# A nanobody meets a MerR family regulator

A leucine near the end of a helix is the landmark of this site, with the nanobody's second binding loop, CDR2, gathered around it. It belongs to our target, a MerR family transcriptional regulator from Actinomycetes. Glutamates flank it, and farther along the surface lie a cluster of arginines and a nonpolar patch.

Here is the target: MNATELLATDRRAAIAAHHPELEPIDPDLLCLLELPDDLPEQLSIAEASELTGLTAHTLRYYERIGLVDVRRDTAGYRSYDRRAMARIVFISRLRASGMPIGTISHYLELVLEGDHTAPQRLALMQEHRDRIQRQLRDLQLALAVTDYKITVYGGTAAP

And here is the starting nanobody: QVQLVESGGGLVQAGDSLRLSCAASGRTYDLLAMGWFRQAPGKERERVASILDFSDRTDYADSVKGRFTISRDNAKRTLYLQMNTLKPEDTAVYYCAAEGSYFGTYWGQGTQVTVSS

The two are predicted to dock like this:
């Protein structure tokens, strides 16, 4: 375990100590926040598209509206470094859970404006949590129906 | 995840300039914004300046606009605050802060800036 990983562990413990109402995030879910260690230093738009599952159109769109800073290589082609990839994944996770692109932009403006916008940022996150909870209930139903079908066709639904 | 270490504080005269630095280490690629905050004795901590991690968008407290400039060097993972035309009311402990994409705010230990009249 390197010093950065130790500091991250200490930071989570410190957050829990100051905010005891927060439930610990499942360590298995936290692994999903990590970019691969073997990620190339620079990716083409095609490589970024394949890794993220996003279309090249979507990647260019994120750059066009100012949500990610994308550099160009010596030949003039888009080059995605680790910072750009982390940003793209973050934005995509918010969008996949139902946050509109305009709301993402607004949230980032509030972050830039500092501490006094914390109540507005709280309200945005509370609304988004409700949206996620509705999605979760829908997915739980879909999973239950799927498990039933698997069983009916002679399979075994895994836990 | 991110460790922040400030430097560059000290005692200066009114009208002088001072440059604060904040060295960031750890997983610095996964941040939304960085900024400088300050706290004078008996007062609440206030934001001084902030910058988005993914653009050059900046924001400043009204009390420092035109005098202070925030900047960063992504290659060195360093955040700067250039403070010009310092006034005694700028006296405070200055903190570097970073807002994480998934986690909360990371804070440095602070550096004292004292401006004498």
């Amino acid at each position: 375990m390197n010093a950065t990983e130790l500091l991250a562990t200490d930071r989570r413990a410190a957050i829990a100590a100051h905010h005891p109402e927060l439930e610990p995030i499942d360590p298995d879910l936290l692994c999903l926040l990590e970019l691969p260690d073997d990620l190339p230093e620079q990716l083409s738009i095609a490589e970024a598209s394949e890794l993220t599952g996003l279309t090249a159109h979507t990647l260019r769109y994120y750059e066009r509206i100012g949500l990610v800073d994308v550099r160009r290589d010596t030949a003039g082609y888009r080059s995605y470094d680790r910072r750009a990839m982390a940003r793209i994944v973050f934005i995509s996770r918010l969008r996949a859970s139902g946050m509109p692109i305009g709301t993402i932009s607004h949230y980032l403006e509030l972050v830039l404006e500092g501490d006094h916008t914390a109540p507005q940022r709280l309200a945005l996150m509370q609304e988004h949590r409700d949206r996620i909870q509705r999605q979760l209930r829908d997915l739980q139903l879909a999973l239950a129906v799927t498990d039933y079908k698997i069983t009916v066709y002679g399979g075994t639904a895994a836990p | 995840q991110v460790q922040l270490v400030e430097s560059g504080g000290g005692l200066v005269q009114a009208g002088d300039s001072l440059r604060l630095s904040c060295a960031a280490s750890g997983r610095t690629y996964d941040l939304l914004a960085m900024g400088w905050f300050r706290q004078a004795p008996g007062k609440e901590r206030e934001r001084v300046a902030s910058i988005l991690d993914f653009s050059d968008r900046t924001d400043y407290a009204d009390s420092v606009k035109g005098r202070f400039t925030i900047s960063r060097d992504n290659a060195k993972r360093t955040l700067y605050l250039q403070m010009n035309t310092l006034k005694p009311e700028d006296t405070a402990v200055y903190y570097c802060a970073a807002e994480g994409s998934y986690f909360g705010t990371y804070w440095g230990q602070g550096t004292q800036v004292t401006v004498s009249s």

Nothing here is measured in a lab: the structures are predicted, and each effect is judged from a model's rating of the interface. A script chooses the substitutions, and each mutant is built from and compared with the best design so far, the incumbent.

## 1. Tyr102 to Phe

We begin in CDR3, where Tyr102 rests against the target's Leu33, Phe90 and Arg93 and hydrogen-bonds to that arginine. With Phe, the modelled interface deteriorates, so we keep the starting design. The mutant cannot be placed reliably on the target. The missing hydroxyl may matter in this setting, but no contacts confirm that.

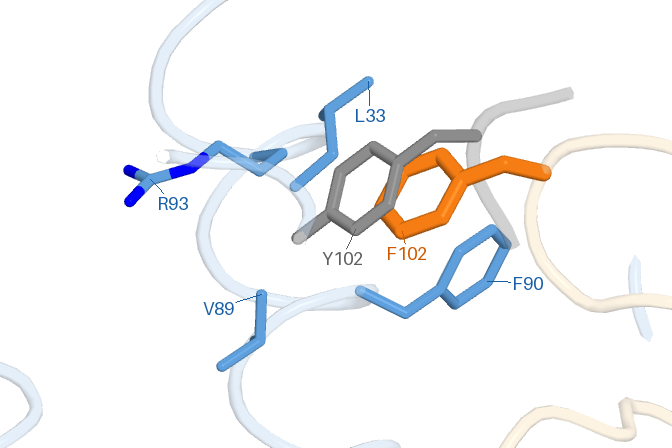
Tyr102 to Phe, with the old side chain gray, the new one orange, and target residues Leu33, Val89, Phe90 and Arg93 blue. Each close-up shows one of several predicted models, with close polar atoms joined by dashes; a bond that most other predictions lack is treated as absent in the text.

## 2. Arg57 to Gln

Arg57, in CDR2, forms a salt bridge with the target's Glu109 and leans on Leu112, our landmark. Predicted affinity is lower with Gln, and Arg stays. No dependable pose emerges, but a shorter, neutral side chain cannot make that salt bridge, which is a plausible cause.

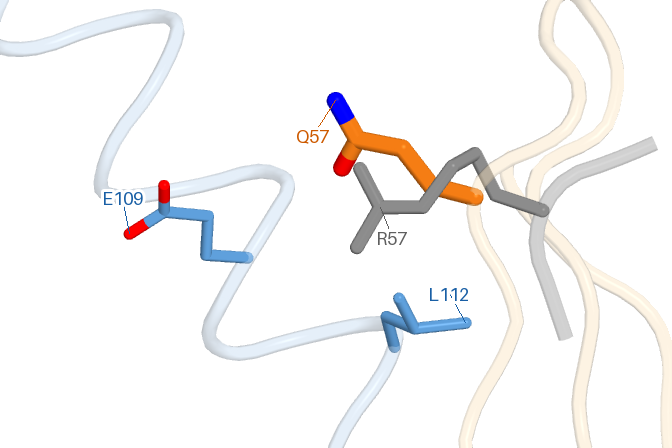
Arg57 to Gln, beside the target's Glu109 and Leu112.

## 3. Leu31 to Arg

Leu31, in CDR1, hydrogen-bonds through its backbone to the target's Arg87. The Arg mutant is expected to be a much weaker binder and is dropped. Its placement is uncertain, though we might suspect repulsion between the added positive charge and the target's Arg83 and Arg87.

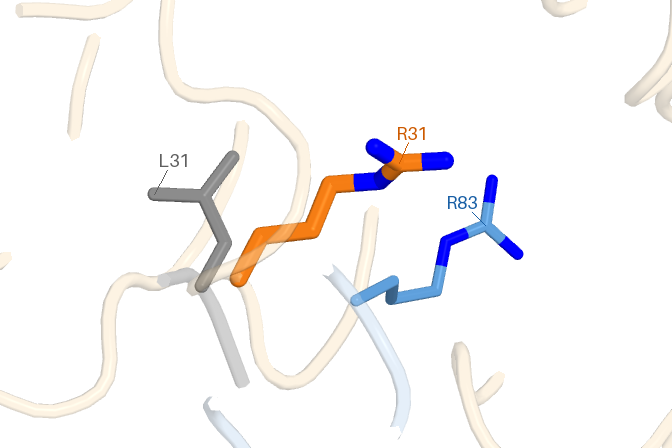
Leu31 to Arg, shown with the target's Arg83.

## 4. Tyr29 to Met

Also in CDR1, Tyr29 lies across the target's Arg82, Arg83 and Ala86. Substituting Met is predicted to be deleterious, so the incumbent stands. We get no trustworthy structure. Perhaps a flexible, nonpolar chain suits these arginines less well than a flat ring with a polar tip.

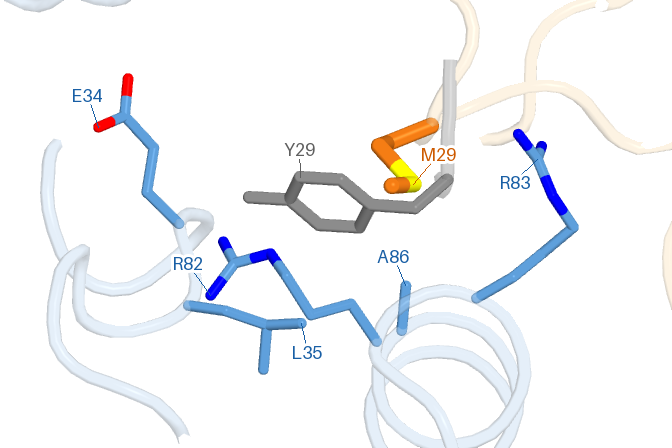
Tyr29 to Met, among target residues Glu34, Leu35, Arg82, Arg83 and Ala86.

## 5. Leu52 to Ile

Leu52, in CDR2, touches the target's Leu112, and Ile is its isomer. The modelled interface deteriorates sharply, and we keep Leu. The model finds no convincing arrangement. Since size and hydrophobicity hardly change, shape is the likely issue: Ile branches right beside the backbone.

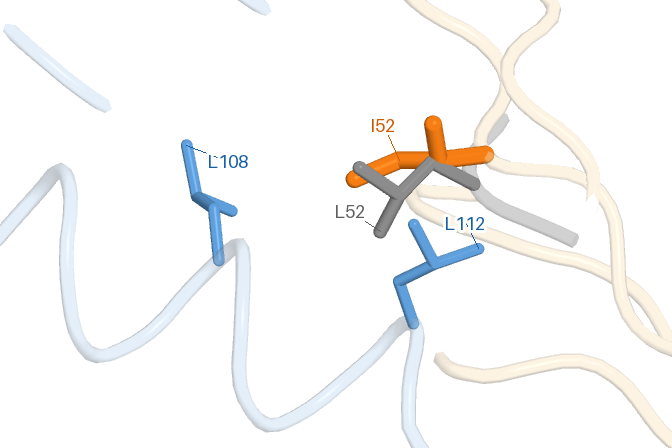
Leu52 to Ile, facing the target's Leu108 and Leu112.

## 6. Leu52 to Val

Now the same neighbour of target Leu112 becomes the smaller Val. Predicted affinity is much lower, so Leu remains. The pose is again unresolved. Val shares Ile's early branch, suggesting that this position needs leucine's particular shape as well as its nonpolar character.

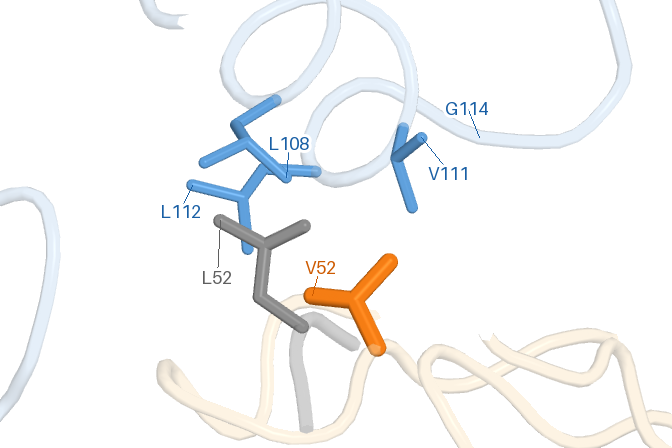
Leu52 to Val, with target residues Leu108, Val111, Leu112 and Gly114.

## 7. Asp53 to Leu

Next door in CDR2, Asp53 makes a salt bridge with the target's Arg83. Leu is predicted to be strongly deleterious and is set aside. Without a reliable complex, we can only infer the cost of removing a charge pair and putting a greasy group among arginines.

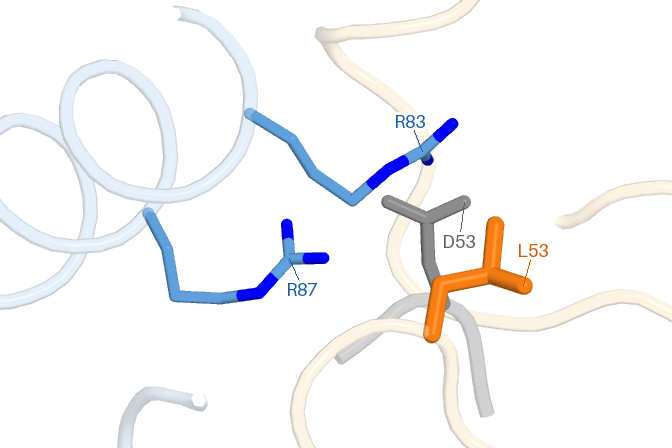
Asp53 to Leu, near the target's Arg83 and Arg87.

## 8. Ser50 to Glu

Ser50, in CDR2, nestles against target Leu112 and hydrogen-bonds to its backbone. With Glu, we expect a far weaker binder, and Ser is retained. The new contacts cannot be read with confidence. Glu is probably too large here, and its carboxylate cannot donate a hydrogen bond as a hydroxyl can.

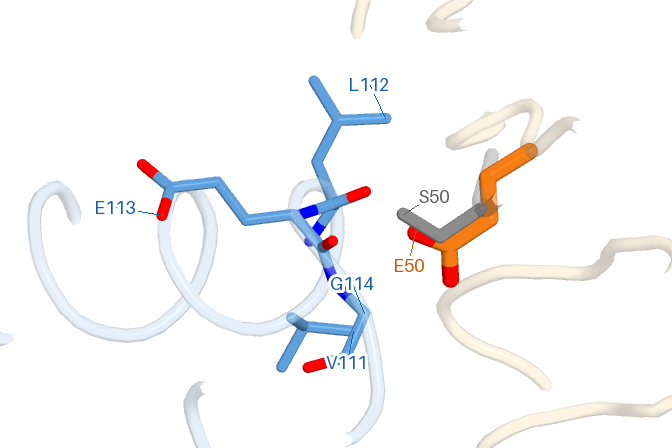
Ser50 to Glu, alongside target residues Val111, Leu112, Glu113 and Gly114.

## 9. Phe54 to Gln

Phe54, in CDR2, contacts Gly66 and Leu67 in a target loop, along with the target's Arg87 and Leu108. With Gln, the modelled interface improves, and this mutant becomes the incumbent.

Gln54 sits against target Val68 and Arg87. It makes a backbone-to-backbone hydrogen bond with target Asp69, while its side chain bonds to the backbones of Asp69 and Arg83. The amide seems to satisfy exposed polar groups that a phenyl ring cannot. Elsewhere, nanobody Arg45 gains a salt bridge with target Asp115, and nanobody Phe103 reaches target His19.

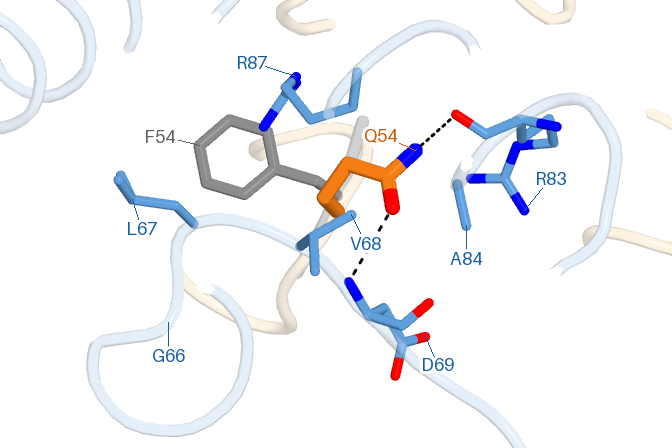
Phe54 to Gln, with the target's Gly66 through Asp69, Arg83, Ala84 and Arg87.

## 10. Asp30 to Ser

Asp30, in CDR1, only grazes the target's Ala86. The change to Ser is predicted to be neutral, so the incumbent keeps Asp. Ser brushes Ala86 just as lightly, which probably explains the indifference. Among small shifts nearby, target Arg87 trades a bond to the nanobody's Leu31 backbone for one to its Asp53 backbone.

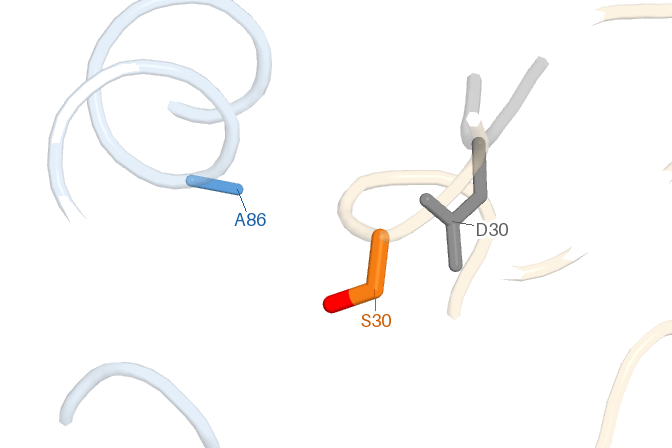
Asp30 to Ser, next to the target's Ala86.

## 11. Tyr29 to Asp

We return to Tyr29, lying over target Arg82, Arg83 and Ala86, and substitute Asp. Predicted affinity is essentially unchanged, and Tyr stays. Asp29 loses Ala86 but still touches both arginines and forms a salt bridge with Arg82. Charge attraction apparently makes up for the missing ring.

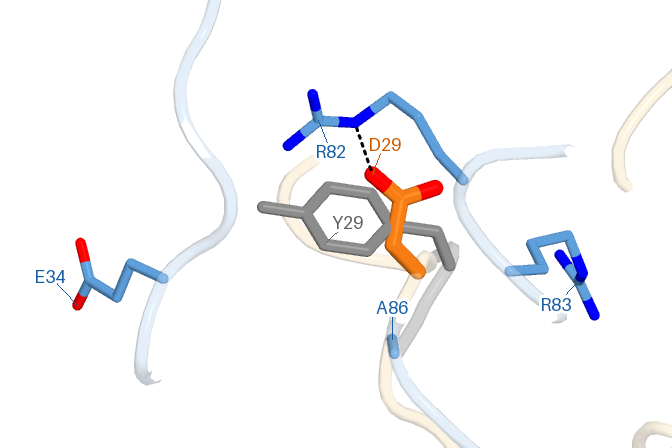
Tyr29 to Asp, with target residues Glu34, Arg82, Arg83 and Ala86.

## 12. Leu32 to Gly

Leu32, in CDR1, fits among the target's Phe90, Tyr107, Leu108 and Val111, with its backbone bonded to target Arg87. The modelled interface deteriorates severely with Gly, and the mutant is discarded. It has no credible pose of its own. Removing the side chain presumably empties a hydrophobic pocket and may also loosen the loop.

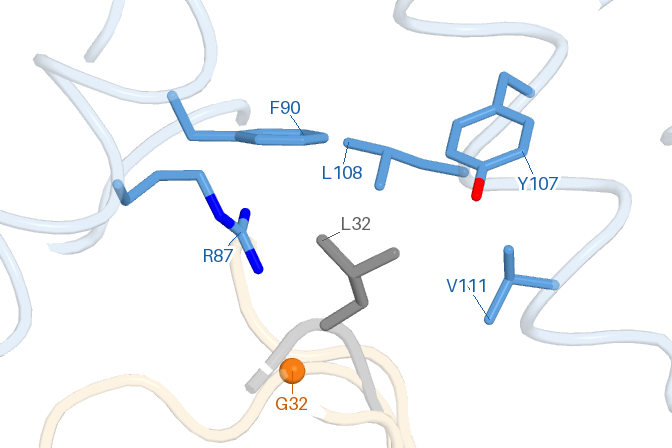
Leu32 to Gly, with the mutant overlaid on the incumbent's pose beside target residues Arg87, Phe90, Tyr107, Leu108 and Val111.

## 13. Gln54 to Asp

Gln54 touches target Val68 and Arg87 and bonds to the backbones of target Asp69 and Arg83. The Asp mutant is expected to be a weaker binder, so Gln holds its place.

Asp54 keeps the bonds to Asp69, but loses the one to Arg83 and the packing against Val68 and Arg87. Nanobody Leu32 and Arg57 also slip off target Leu108 and Leu112, respectively. Asp may be too short, and its charge may sit poorly beside Asp69.

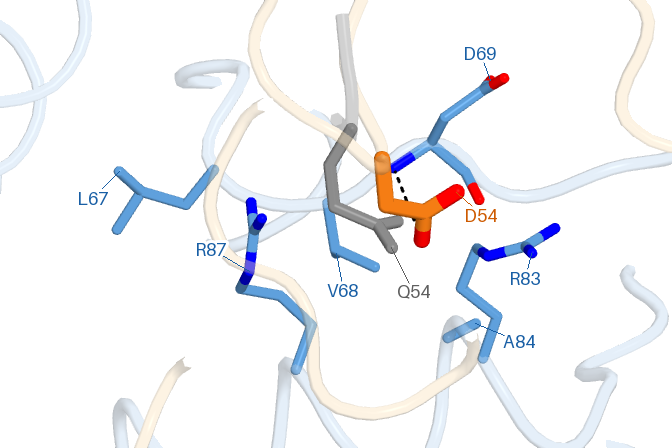
Gln54 to Asp, amid the target's Leu67, Val68, Asp69, Arg83, Ala84 and Arg87.

## 14. Asp59 to Lys

Asp59, in CDR2, rests on target Leu112, and Lys reverses its charge. Predicted affinity is higher, and Lys59 joins Gln54 in the incumbent.

Lys keeps the Leu112 contact and forms salt bridges with the target's Glu109 and Glu113. The nanobody's framework residue Arg47 now pairs with Glu113 too. The likely reason is electrostatic: a negative charge facing an acidic patch has become a positive one.

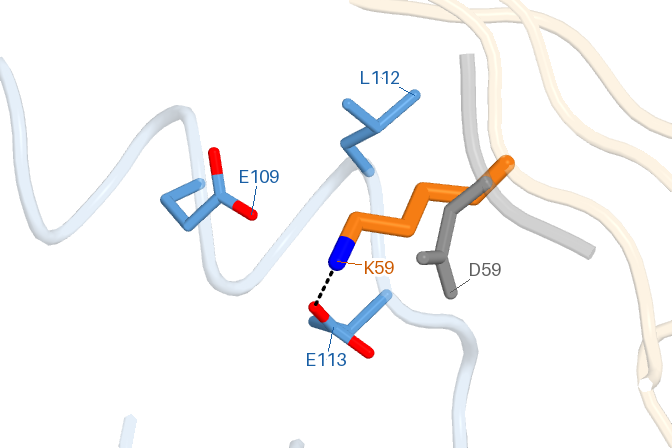
Asp59 to Lys, opposite target residues Glu109, Leu112 and Glu113.

## 15. Tyr102 to Lys

In this incumbent, Tyr102 touches target Leu33 and Phe90 and hydrogen-bonds to target Arg93. Lys is predicted to be highly deleterious and is not adopted. It bonds to the Leu33 backbone and forms a salt bridge with target Glu34, but the ring's packing is gone. Those polar contacts seem a poor exchange for covering a nonpolar patch.

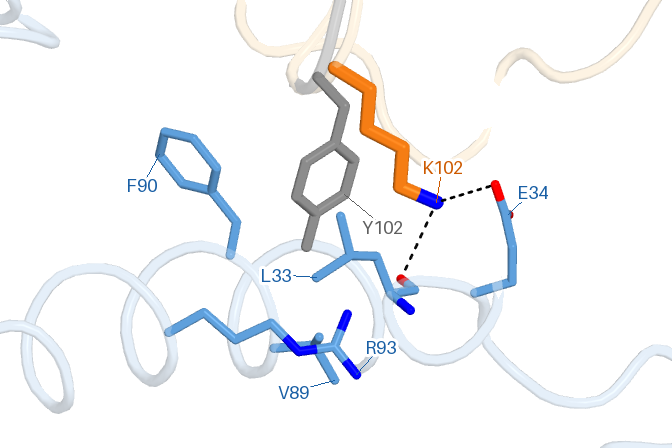
Tyr102 to Lys, with the target's Leu33, Glu34, Val89, Phe90 and Arg93.

## 16. Tyr29 to Met

This substitution recurs with Gln54 and Lys59 in place. Tyr29 now hydrogen-bonds to target Glu34 and contacts target Leu35, Arg82, Arg83 and Ala86. With Met, predicted affinity is lower, and we keep Tyr.

Met29 retains only the arginine contacts, and nanobody Asn74 loses its hydrogen bond to target Arg83. Asp at position 29 offered a salt bridge in return for the ring, whereas Met appears to offer no such compensation.

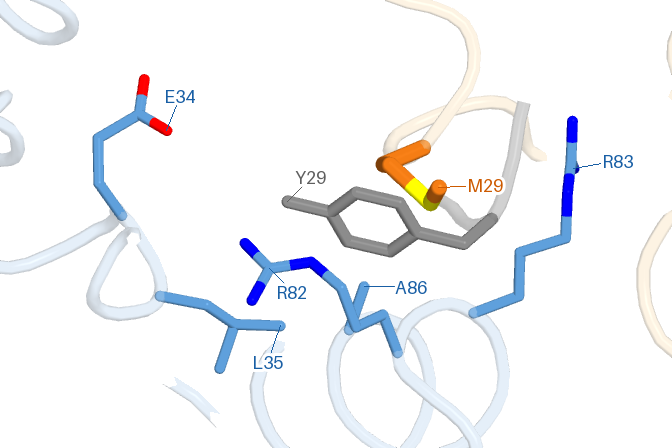
Tyr29 to Met, beside the target's Glu34, Leu35, Arg82, Arg83 and Ala86.

## 17. Tyr102 to Phe

Our opening substitution also recurs, with Tyr102 lying on target Leu33 and Phe90 and bonded to target Arg93. This time it is predicted to be beneficial, and Phe102 enters the incumbent.

The ring gives up the hydrogen bond but packs against target Leu33, Val89, Phe90 and Arg93. Its neighbour Phe103 gains contact with target Arg11 and Leu33, although nanobody Glu99 loses a salt bridge with target Arg121. Closer nonpolar packing may explain the gain. The contacts do not explain the reversal, but Gln54 and Lys59 may steady the complex enough to make the hydroxyl dispensable.

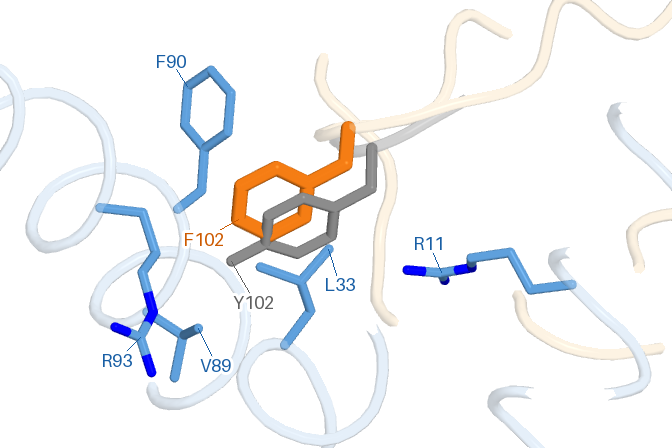
Tyr102 to Phe, among target residues Arg11, Leu33, Val89, Phe90 and Arg93.

## 18. Gln54 to Ile

Gln54 now lies against target Val68, Asp69 and Arg87, hydrogen-bonded to the Asp69 backbone. With Ile, the modelled interface deteriorates greatly, so Gln stays. No pose is secure enough to inspect. Ile has no side-chain hydrogen bonds to offer, and its early branch may disturb the backbone pairing as well.

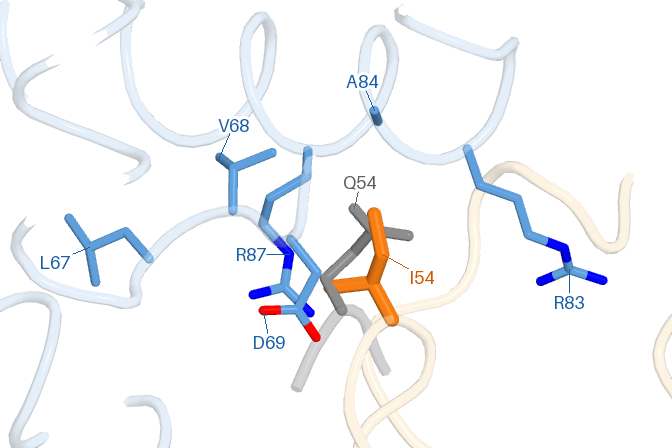
Gln54 to Ile, with target residues Leu67, Val68, Asp69, Arg83, Ala84 and Arg87.

## What this target wants

The best design overall carries Phe54 to Gln, Asp59 to Lys and Tyr102 to Phe. Its interface is confidently modelled, and it is expected to be a much stronger binder than the starting nanobody.

Here is its sequence: QVQLVESGGGLVQAGDSLRLSCAASGRTYDLLAMGWFRQAPGKERERVASILDQSDRTKYADSVKGRFTISRDNAKRTLYLQMNTLKPEDTAVYYCAAEGSFFGTYWGQGTQVTVSS

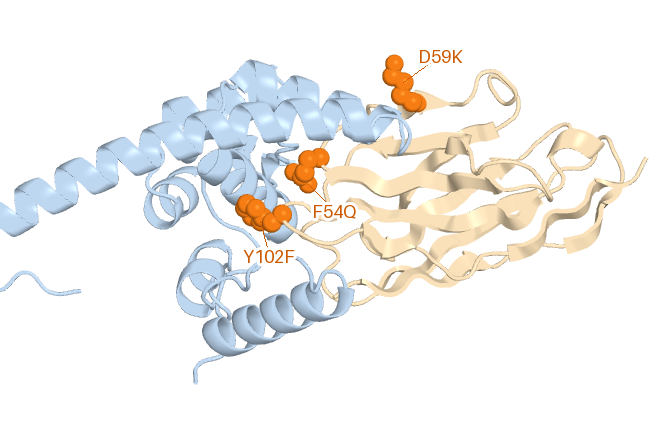
The whole final complex, with the target pale blue, the nanobody pale orange, and side chains that differ from the start as orange spheres.

Around the target's Leu112, the predictions favor a close fit from the nanobody's small Ser50 and its Leu52, with positive charges at 57 and 59 facing target Glu109 and Glu113. Near the target's arginines, they favor an acidic residue at nanobody position 53 and either Tyr or Asp at 29, while position 30 tolerates Ser. At 54, they prefer a neutral amide that reaches the backbone of target Asp69. The nonpolar surface around target Phe90 calls for Leu at 32 and an aromatic ring at 102, with Phe preferred once Gln54 and Lys59 are present.

The predictions argue against branching beside the backbone at 52 or 54, and against an acid at 50 or 54. They also disfavor Arg at 31, Met at 29, neutralizing 53 or 57, and stripping the nonpolar bulk from 32 or 102.